Redesigning a nanobody against a bacterial GIY-YIG domain protein

A tyrosine on one of the target's strands lay at the heart of the binding site, offering both an aromatic ring and hydrogen-bonding partners. The target was a bacterial GIY-YIG domain-containing protein, and the binder was a nanobody. All structures and binding outcomes described here were computed, not measured.

Target sequence: MQNREYYLYITMNWYRTVIYVGVTGNLDVRMAQHKSREVNGFTSKYFIDRLVYYETFQYVYDAIEREKQIKRWSRSKKLNLIKTINPKLEDLSTPSR

Starting nanobody: QVQLVESGGGLVQPGGSLRLSCVASGFTGAFISSNWFRQAPGKEREFVAGVNLIAGIKYYADSVKGRFTVSRDDAKNTVYLQMNSLKPEDTGVYYCKRHDIRYRRSLWGQGTQVTVSS

Here is the predicted structure of the unmutated complex.
Amino acid sequence: MQNREYYLYITMNWYRTVIYVGVTGNLDVRMAQHKSREVNGFTSKYFIDRLVYYETFQYVYDAIEREKQIKRWSRSKKLNLIKTINPKLEDLSTPSR
Amino acid sequence: QVQLVESGGGLVQPGGSLRLSCVASGFTGAFISSNWFRQAPGKEREFVAGVNLIAGIKYYADSVKGRFTVSRDDAKNTVYLQMNSLKPEDTGVYYCKRHDIRYRRSLWGQGTQVTVSS
């Protein structure tokens, strides 16, 4: 029994000043790619690689439509959504044990 | 242990209605989605309907739009699937699947049989 899952995800940079909204079919691989980049320490603070929110979908077109919807939102509206599950904007890319 | 238990299946005539329940027990984590799937004999499991438990957004497969409705009762840790205007093509085992954000994994129930036959 195999189900393909798609993810709407939101990442932020170190300072939490930039928000990126994206879609992927493999969230773990996508986040590992972001975390494996090597940059001088100063410039690494500009990478938008802290996963702060995600949603799951069975169809990619639903994830894409959700992405479009969220991208039209103001910064405050995006933050309000994120903070319903992650009020401290912590990086969720490390799995809980 | 966290368990998902579906109930409410049965035998019904075409045009009839059933309400399925998915109850989560033994749970202390945070579900972000609850989805219904079905599987007819000889066919692959297919998505039916679901809800984003954070944003409240509901999704439906084209084959059930306008006939099925997802709802929830958070106090009872329960998600419902109201199935109206049932057709023989709706026959199958209905499964509940929920995603737990803390463990980044999905859990499945054992299923409940729905049979639509005259």

Residues are numbered sequentially along each chain, not by an antibody scheme. The tyrosine was target Y54, and the binder's CDR1 and CDR3 loops both met it. Each trial made one mutation in the working design, the best binder up to that point.

The first trial changed R to K at position 102 in CDR3, where the arginine only grazed target S96. Carrying this mutation, the binder was predicted to attach about as firmly. The lysine grazed the same serine and preserved the charge, so little had changed. R102 stayed.

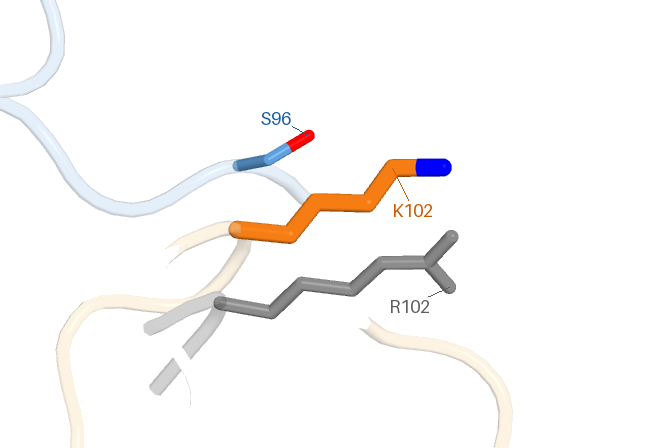
R to K at position 102 near target S96, with the old side chain gray, the new one orange and target residues blue. Dashes in these pictures mark polar contacts in a single prediction; some don't hold up in repeat predictions, and the text doesn't count them.

Next came K to Y at position 97 in CDR3, whose lysine formed a salt bridge with target E5. Here the mutation sharply lowered predicted binding. No reliable pose emerged, but a bulky, uncharged ring probably could not replace the ion pair. K97 was kept.

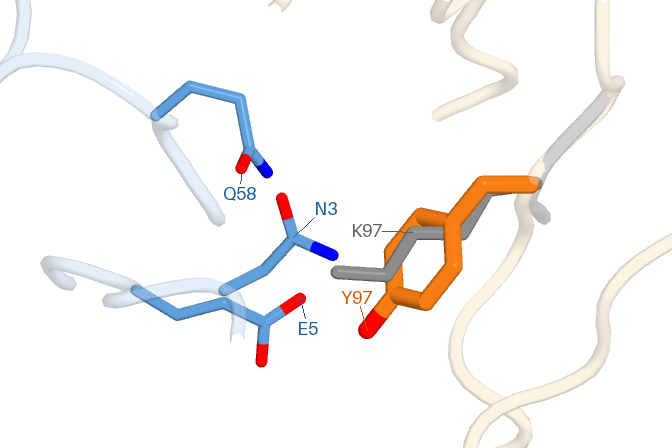
K to Y at position 97, overlaid on the earlier pose, with target N3, E5 and Q58.

Trial 3 changed Y to E at position 103, a CDR3 residue that brushed target S96. For predicted binding, this was roughly neutral. The glutamate brushed target S96 and R97, while binder K97 gained a hydrogen bond to target N3 and binder R102 a salt bridge with target E90. These additions brought no clear benefit, and Y103 remained.

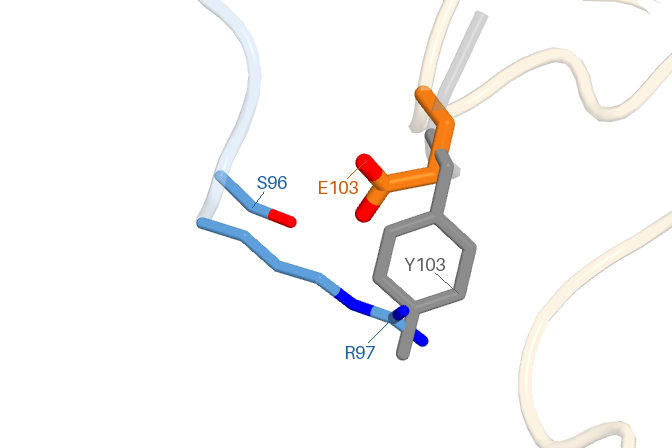
Y to E at position 103, with target S96 and R97.

Trial 4 changed R to S at position 104 in CDR3. The arginine paired with target D28, lay against target Y54 and hydrogen-bonded to the backbone of target S93. Predicted affinity turned out far lower. The variant could not be placed with confidence, plausibly because serine had neither the reach nor the charge for those jobs. R104 stayed.

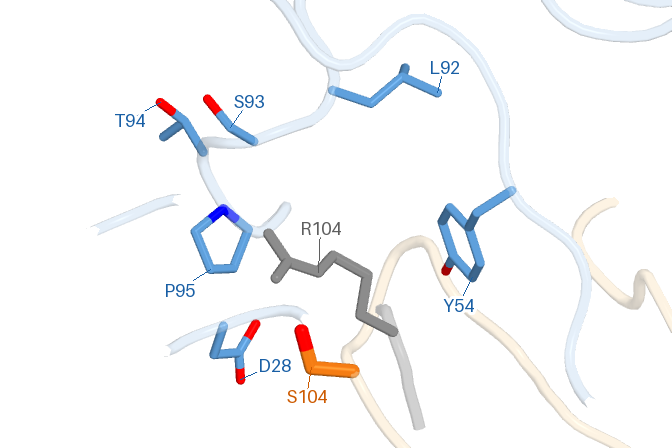
R to S at position 104, overlaid on the earlier pose, with target residues including D28, Y54 and S93.

In CDR1, A to I at position 30 replaced a residue with no consistent target contact. With isoleucine, the binder was expected to attach more firmly. The longer side chain reached the helix residue I85 of the target, probably burying additional nonpolar surface. I30 entered the working design.

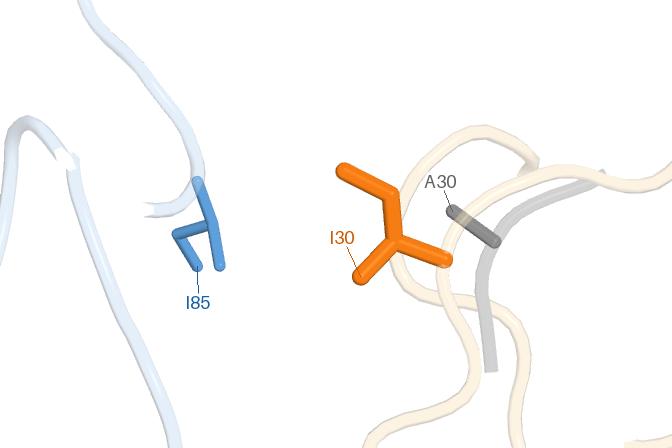
A to I at position 30, with target I85.

Trial 6 changed I to F at position 54 in CDR2, then in light contact with target Y53, E55, L81 and I85. This greatly lowered modelled binding. The ring pressed against target Y53, L81 and I85, but binder N52 lost its hydrogen bond to target E55 and bonded to the backbone of target T56 instead. The added bulk may have displaced a useful neighbor. The binder kept I54.

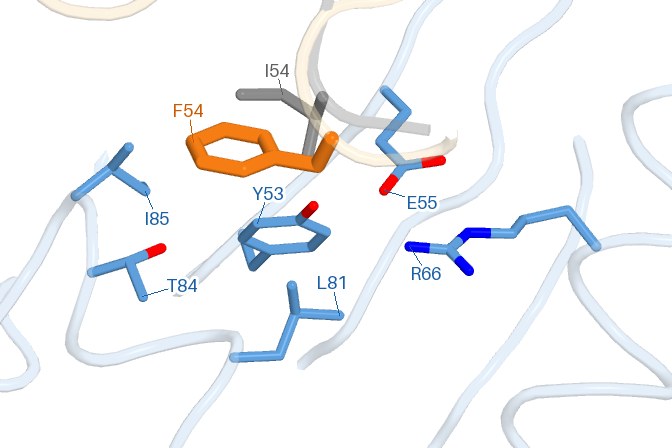
I to F at position 54, with target residues including Y53, E55, L81 and I85.

That CDR2 neighbor, hydrogen-bonded to target E55, was then changed from N to L at position 52. The mutation was detrimental to predicted binding. The nanobody adopted a different pose, with the leucine against target D28, M31, A32, S93 and T94. Leucine's side chain cannot donate a hydrogen bond, which may have weakened the original arrangement. N52 was retained.

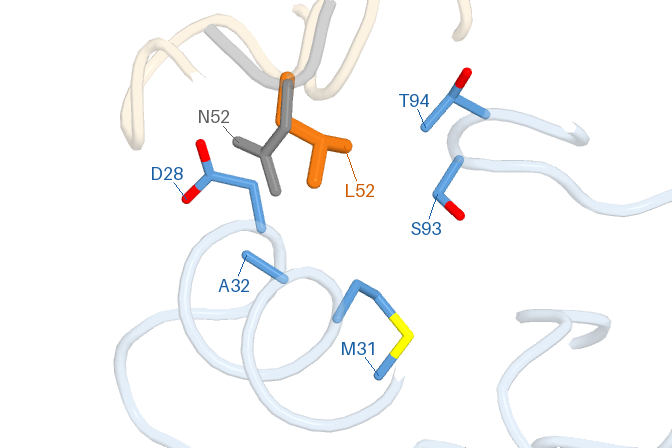
N to L at position 52, with the old binder overlaid on the new pose, beside target D28, M31, A32, S93 and T94.

Trial 8 changed N to S at position 35 in CDR1, where the asparagine just reached target Q58. Computed affinity came out lower. The shorter serine made no lasting target contact, although losing so faint a touch hardly explained the drop. N35 remained.

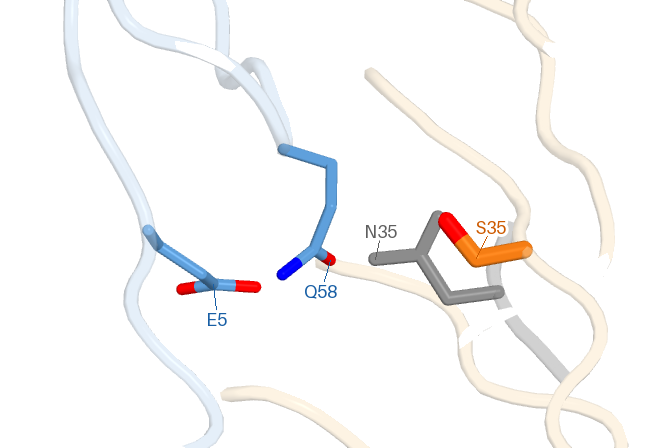
N to S at position 35, with target E5 and Q58.

Trial 9 changed I to F at position 101 in CDR3, which rested on target Y54, I85 and L92. Carrying phenylalanine, the binder was predicted to hold more firmly. The ring kept those partners and added target Y53 and N86, and the residue's backbone hydrogen-bonded to target Y54. A broad aromatic side chain seemed to fill this largely nonpolar patch better. F101 was carried forward.

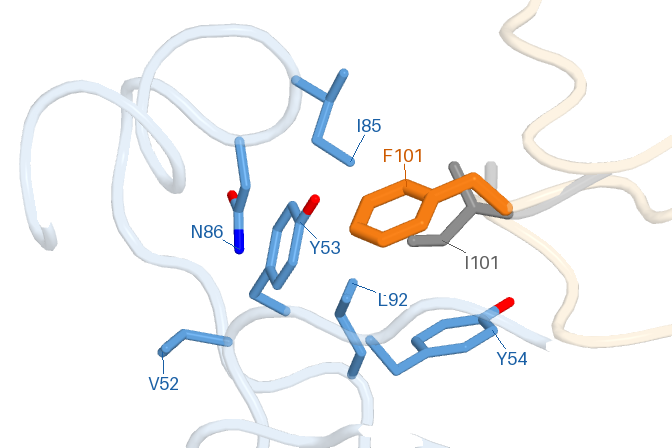
I to F at position 101, with target residues including Y53, Y54, I85, N86 and L92.

Further along CDR3, S to N at position 106 replaced a serine that by then only skimmed target E5. Here the mutation raised predicted binding. The asparagine hydrogen-bonded to that glutamate, probably because its amide reached farther than the hydroxyl. N106 joined the working design.

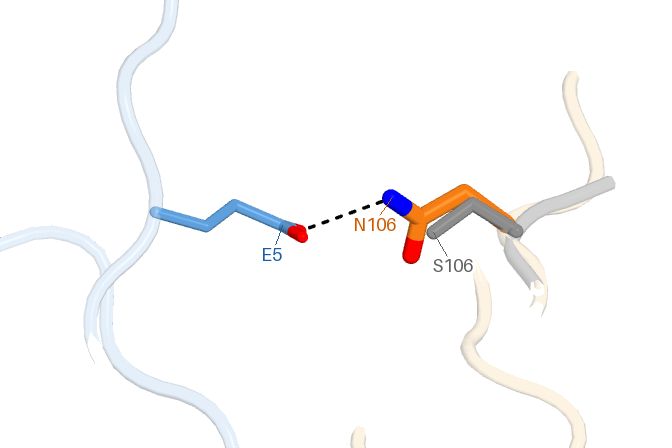
S to N at position 106, with target E5.

Trial 11 changed H to V at position 99 in CDR3. The histidine hydrogen-bonded to target Y54 and nestled against both it and target T56. For modelled binding, the swap was detrimental. Valine made only glancing contact with them, and binder N106 lost its bond to target E5, although binder I57 gained contact with target R66. Valine probably lacked both the size and the polarity needed. H99 stayed.

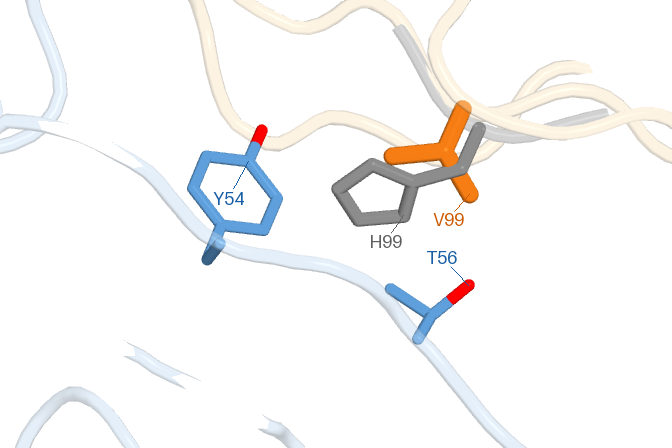
H to V at position 99, with target Y54 and T56.

Trial 12 changed F to R at position 101, where the ring lay among target Y53, Y54, I85 and L92 and the backbone bonded to target Y54. Affinity was predicted to be much lower. No dependable pose was found, and a flexible, charged side chain was likely a poor match for that greasy patch. F101 was kept.

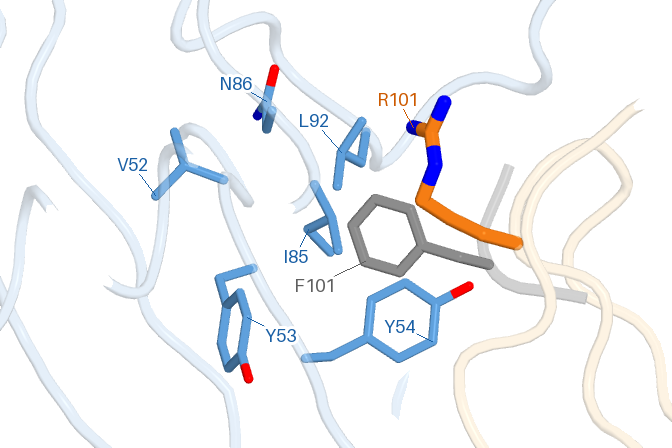
F to R at position 101, with target residues including Y53, Y54, I85 and L92.

Trial 13 changed N to D at position 52, the hydrogen-bond partner of target E55. With aspartate, the binder was expected to attach far less firmly. Its placement became uncertain. Like leucine, aspartate offers no side-chain donor, and it would also set one negative charge against another. N52 remained.

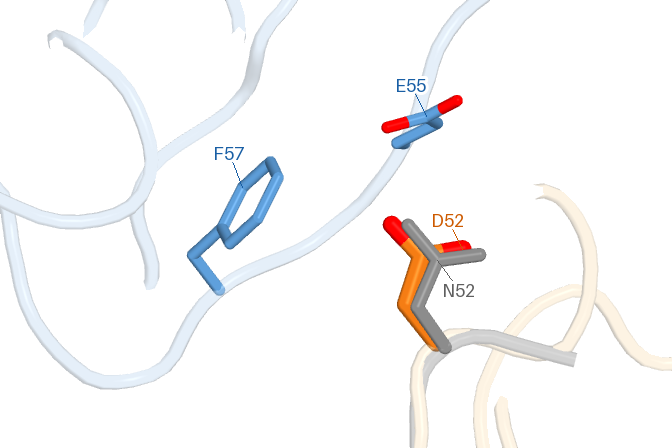
N to D at position 52, overlaid on the earlier pose, with target E55 and F57.

Next, H to S at position 99 replaced the ring that bonded to target Y54 and sat against target Y54 and T56. This lowered predicted binding by a wide margin. Serine only brushed target E5 and T56, leaving the tyrosine untouched. Together with valine, it suggested that small side chains could not span this gap, even polar ones. H99 was retained.

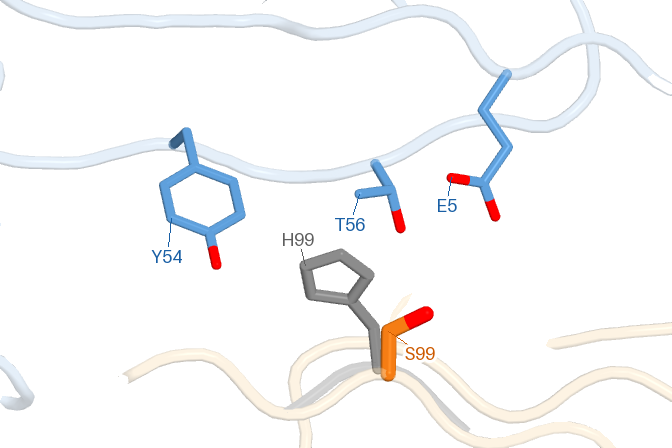
H to S at position 99, with target E5, Y54 and T56.

Trial 15 changed R to N at position 102, which in the current working design formed a salt bridge with target E90. For computed binding, the mutation was detrimental. Asparagine had no stable target contact. Binder I54 also lost its packing with target I85, binder F101 its packing with target Y53, and binder R104 its bond to target S93. Since lysine had been tolerated earlier, a long, positive side chain probably helped hold the loop in place. R102 stayed.

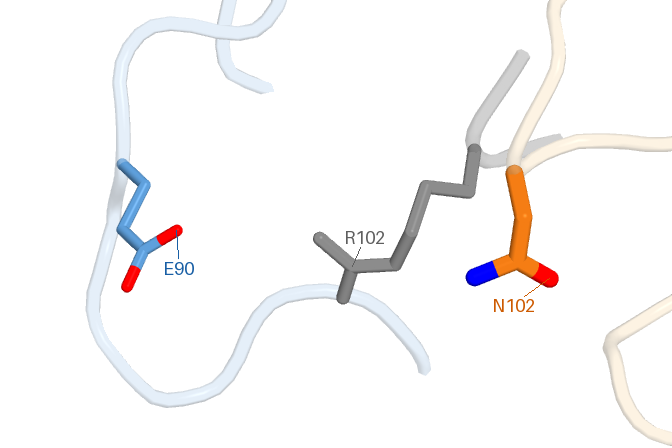
R to N at position 102, with target E90.

Trial 16 changed I to T at position 30, which leaned on target I85. Predicted affinity was essentially unchanged. Threonine leaned on the same residue, suggesting that a branched side chain longer than alanine was enough. The working design kept I30.

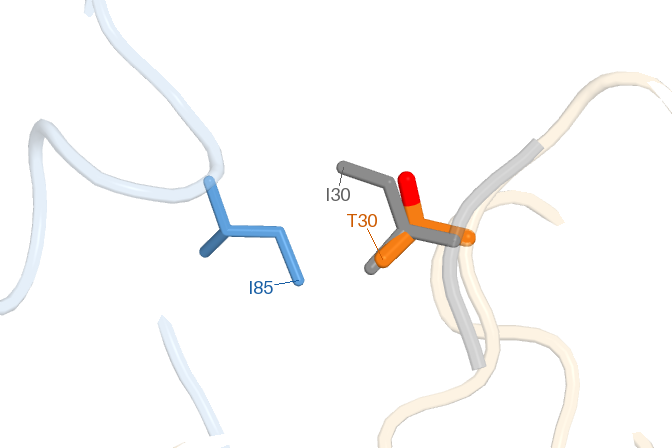
I to T at position 30, with target I85.

In CDR2, I to S at position 57 replaced a residue that at this stage had no persistent target contact. Carrying serine, the binder was predicted to attach more firmly. The serine made no such contact either, and binder R104 lost its bond to the backbone of target S93, so the contacts did not explain the gain. S57 was adopted.

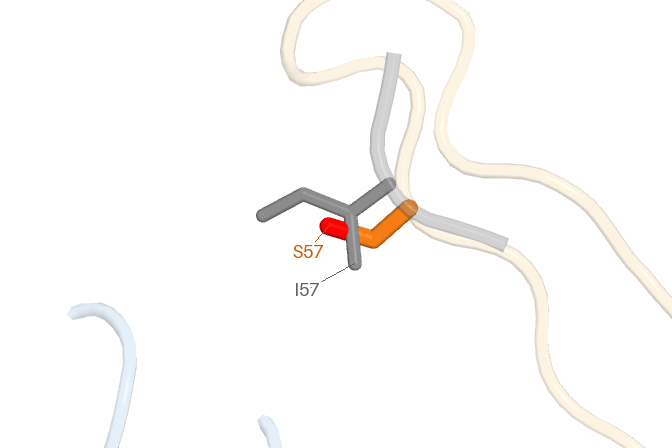
I to S at position 57, with no target residue close enough to be drawn.

Trial 18 changed F to M at position 101, still set against target Y53, Y54, I85 and L92 and bonded through its backbone to target Y54. Here modelled binding fell steeply. Methionine kept the backbone bond and most of the packing but lost target Y53. With isoleucine and arginine also predicted to be weaker, a rigid, flat ring seemed to matter more than hydrophobicity alone. F101 remained.

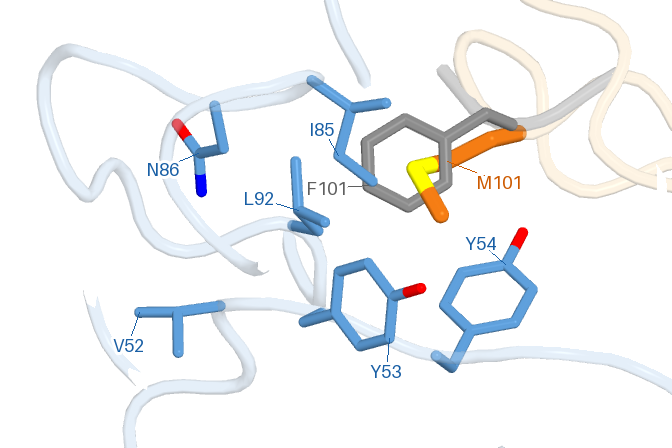
F to M at position 101, with target residues including Y53, Y54, I85 and L92.

Trial 19 changed S to T at position 33 in CDR1, which hydrogen-bonded to target T56. The mutation was detrimental to predicted binding. Threonine kept the bond and added packing against the same residue, so the contacts gave no clear reason, though its methyl group may have crowded the spot. S33 stayed.

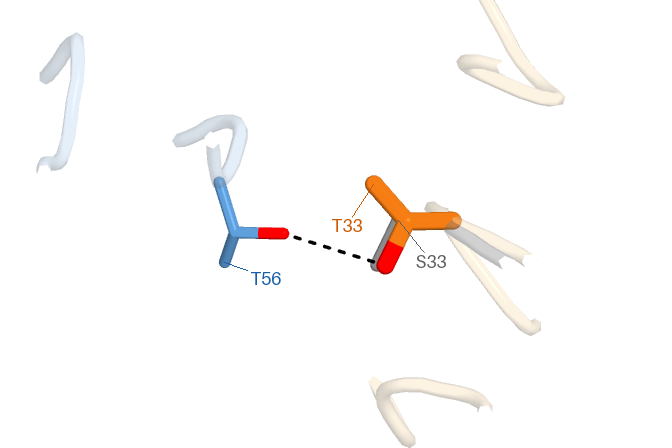
S to T at position 33, with target T56.

The best design overall combined A to I at position 30, I to S at position 57, I to F at position 101 and S to N at position 106. It was predicted to bind far better than the starting nanobody, with a confidently modelled interface.

Final nanobody: QVQLVESGGGLVQPGGSLRLSCVASGFTGIFISSNWFRQAPGKEREFVAGVNLIAGSKYYADSVKGRFTVSRDDAKNTVYLQMNSLKPEDTGVYYCKRHDFRYRRNLWGQGTQVTVSS

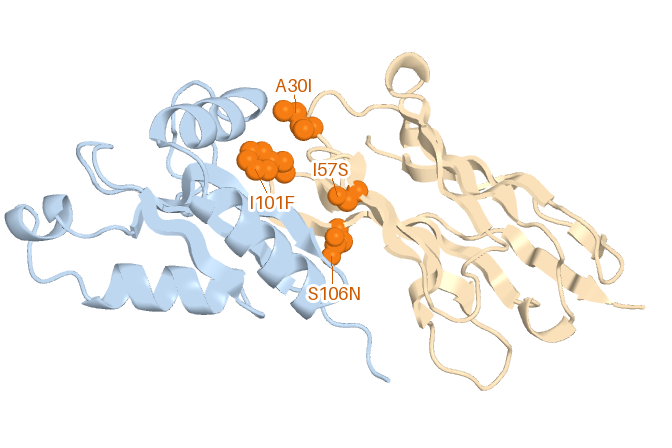
The final complex, with the target pale blue, the binder pale orange and the side chains that differ from the start as orange spheres.

For this target, the predictions favored rings around target Y54: phenylalanine at binder position 101, also covering target Y53, I85 and L92, and histidine at 99. Target I85 was well served by isoleucine or threonine at binder position 30 and by isoleucine at 54. Binder F37, F47 and Y59 supplied further packing around target F57, Q58 and Y59, but were never varied.

The surrounding acids favored positive charges and hydrogen-bond donors. Binder K97 and N106 met target E5, binder R104 met target D28, binder R102 met target E90, and binder N52 met target E55. Serine was preferred at binder positions 33 and 57, and asparagine at 35, for less obvious reasons.

The predictions argued against removing those charges, placing an acid or leucine at binder position 52, shrinking 99, giving up the ring at 101, or adding bulk at 33 or 54. Extra contacts alone did not guarantee better predicted binding, particularly when they cost an existing hydrogen bond.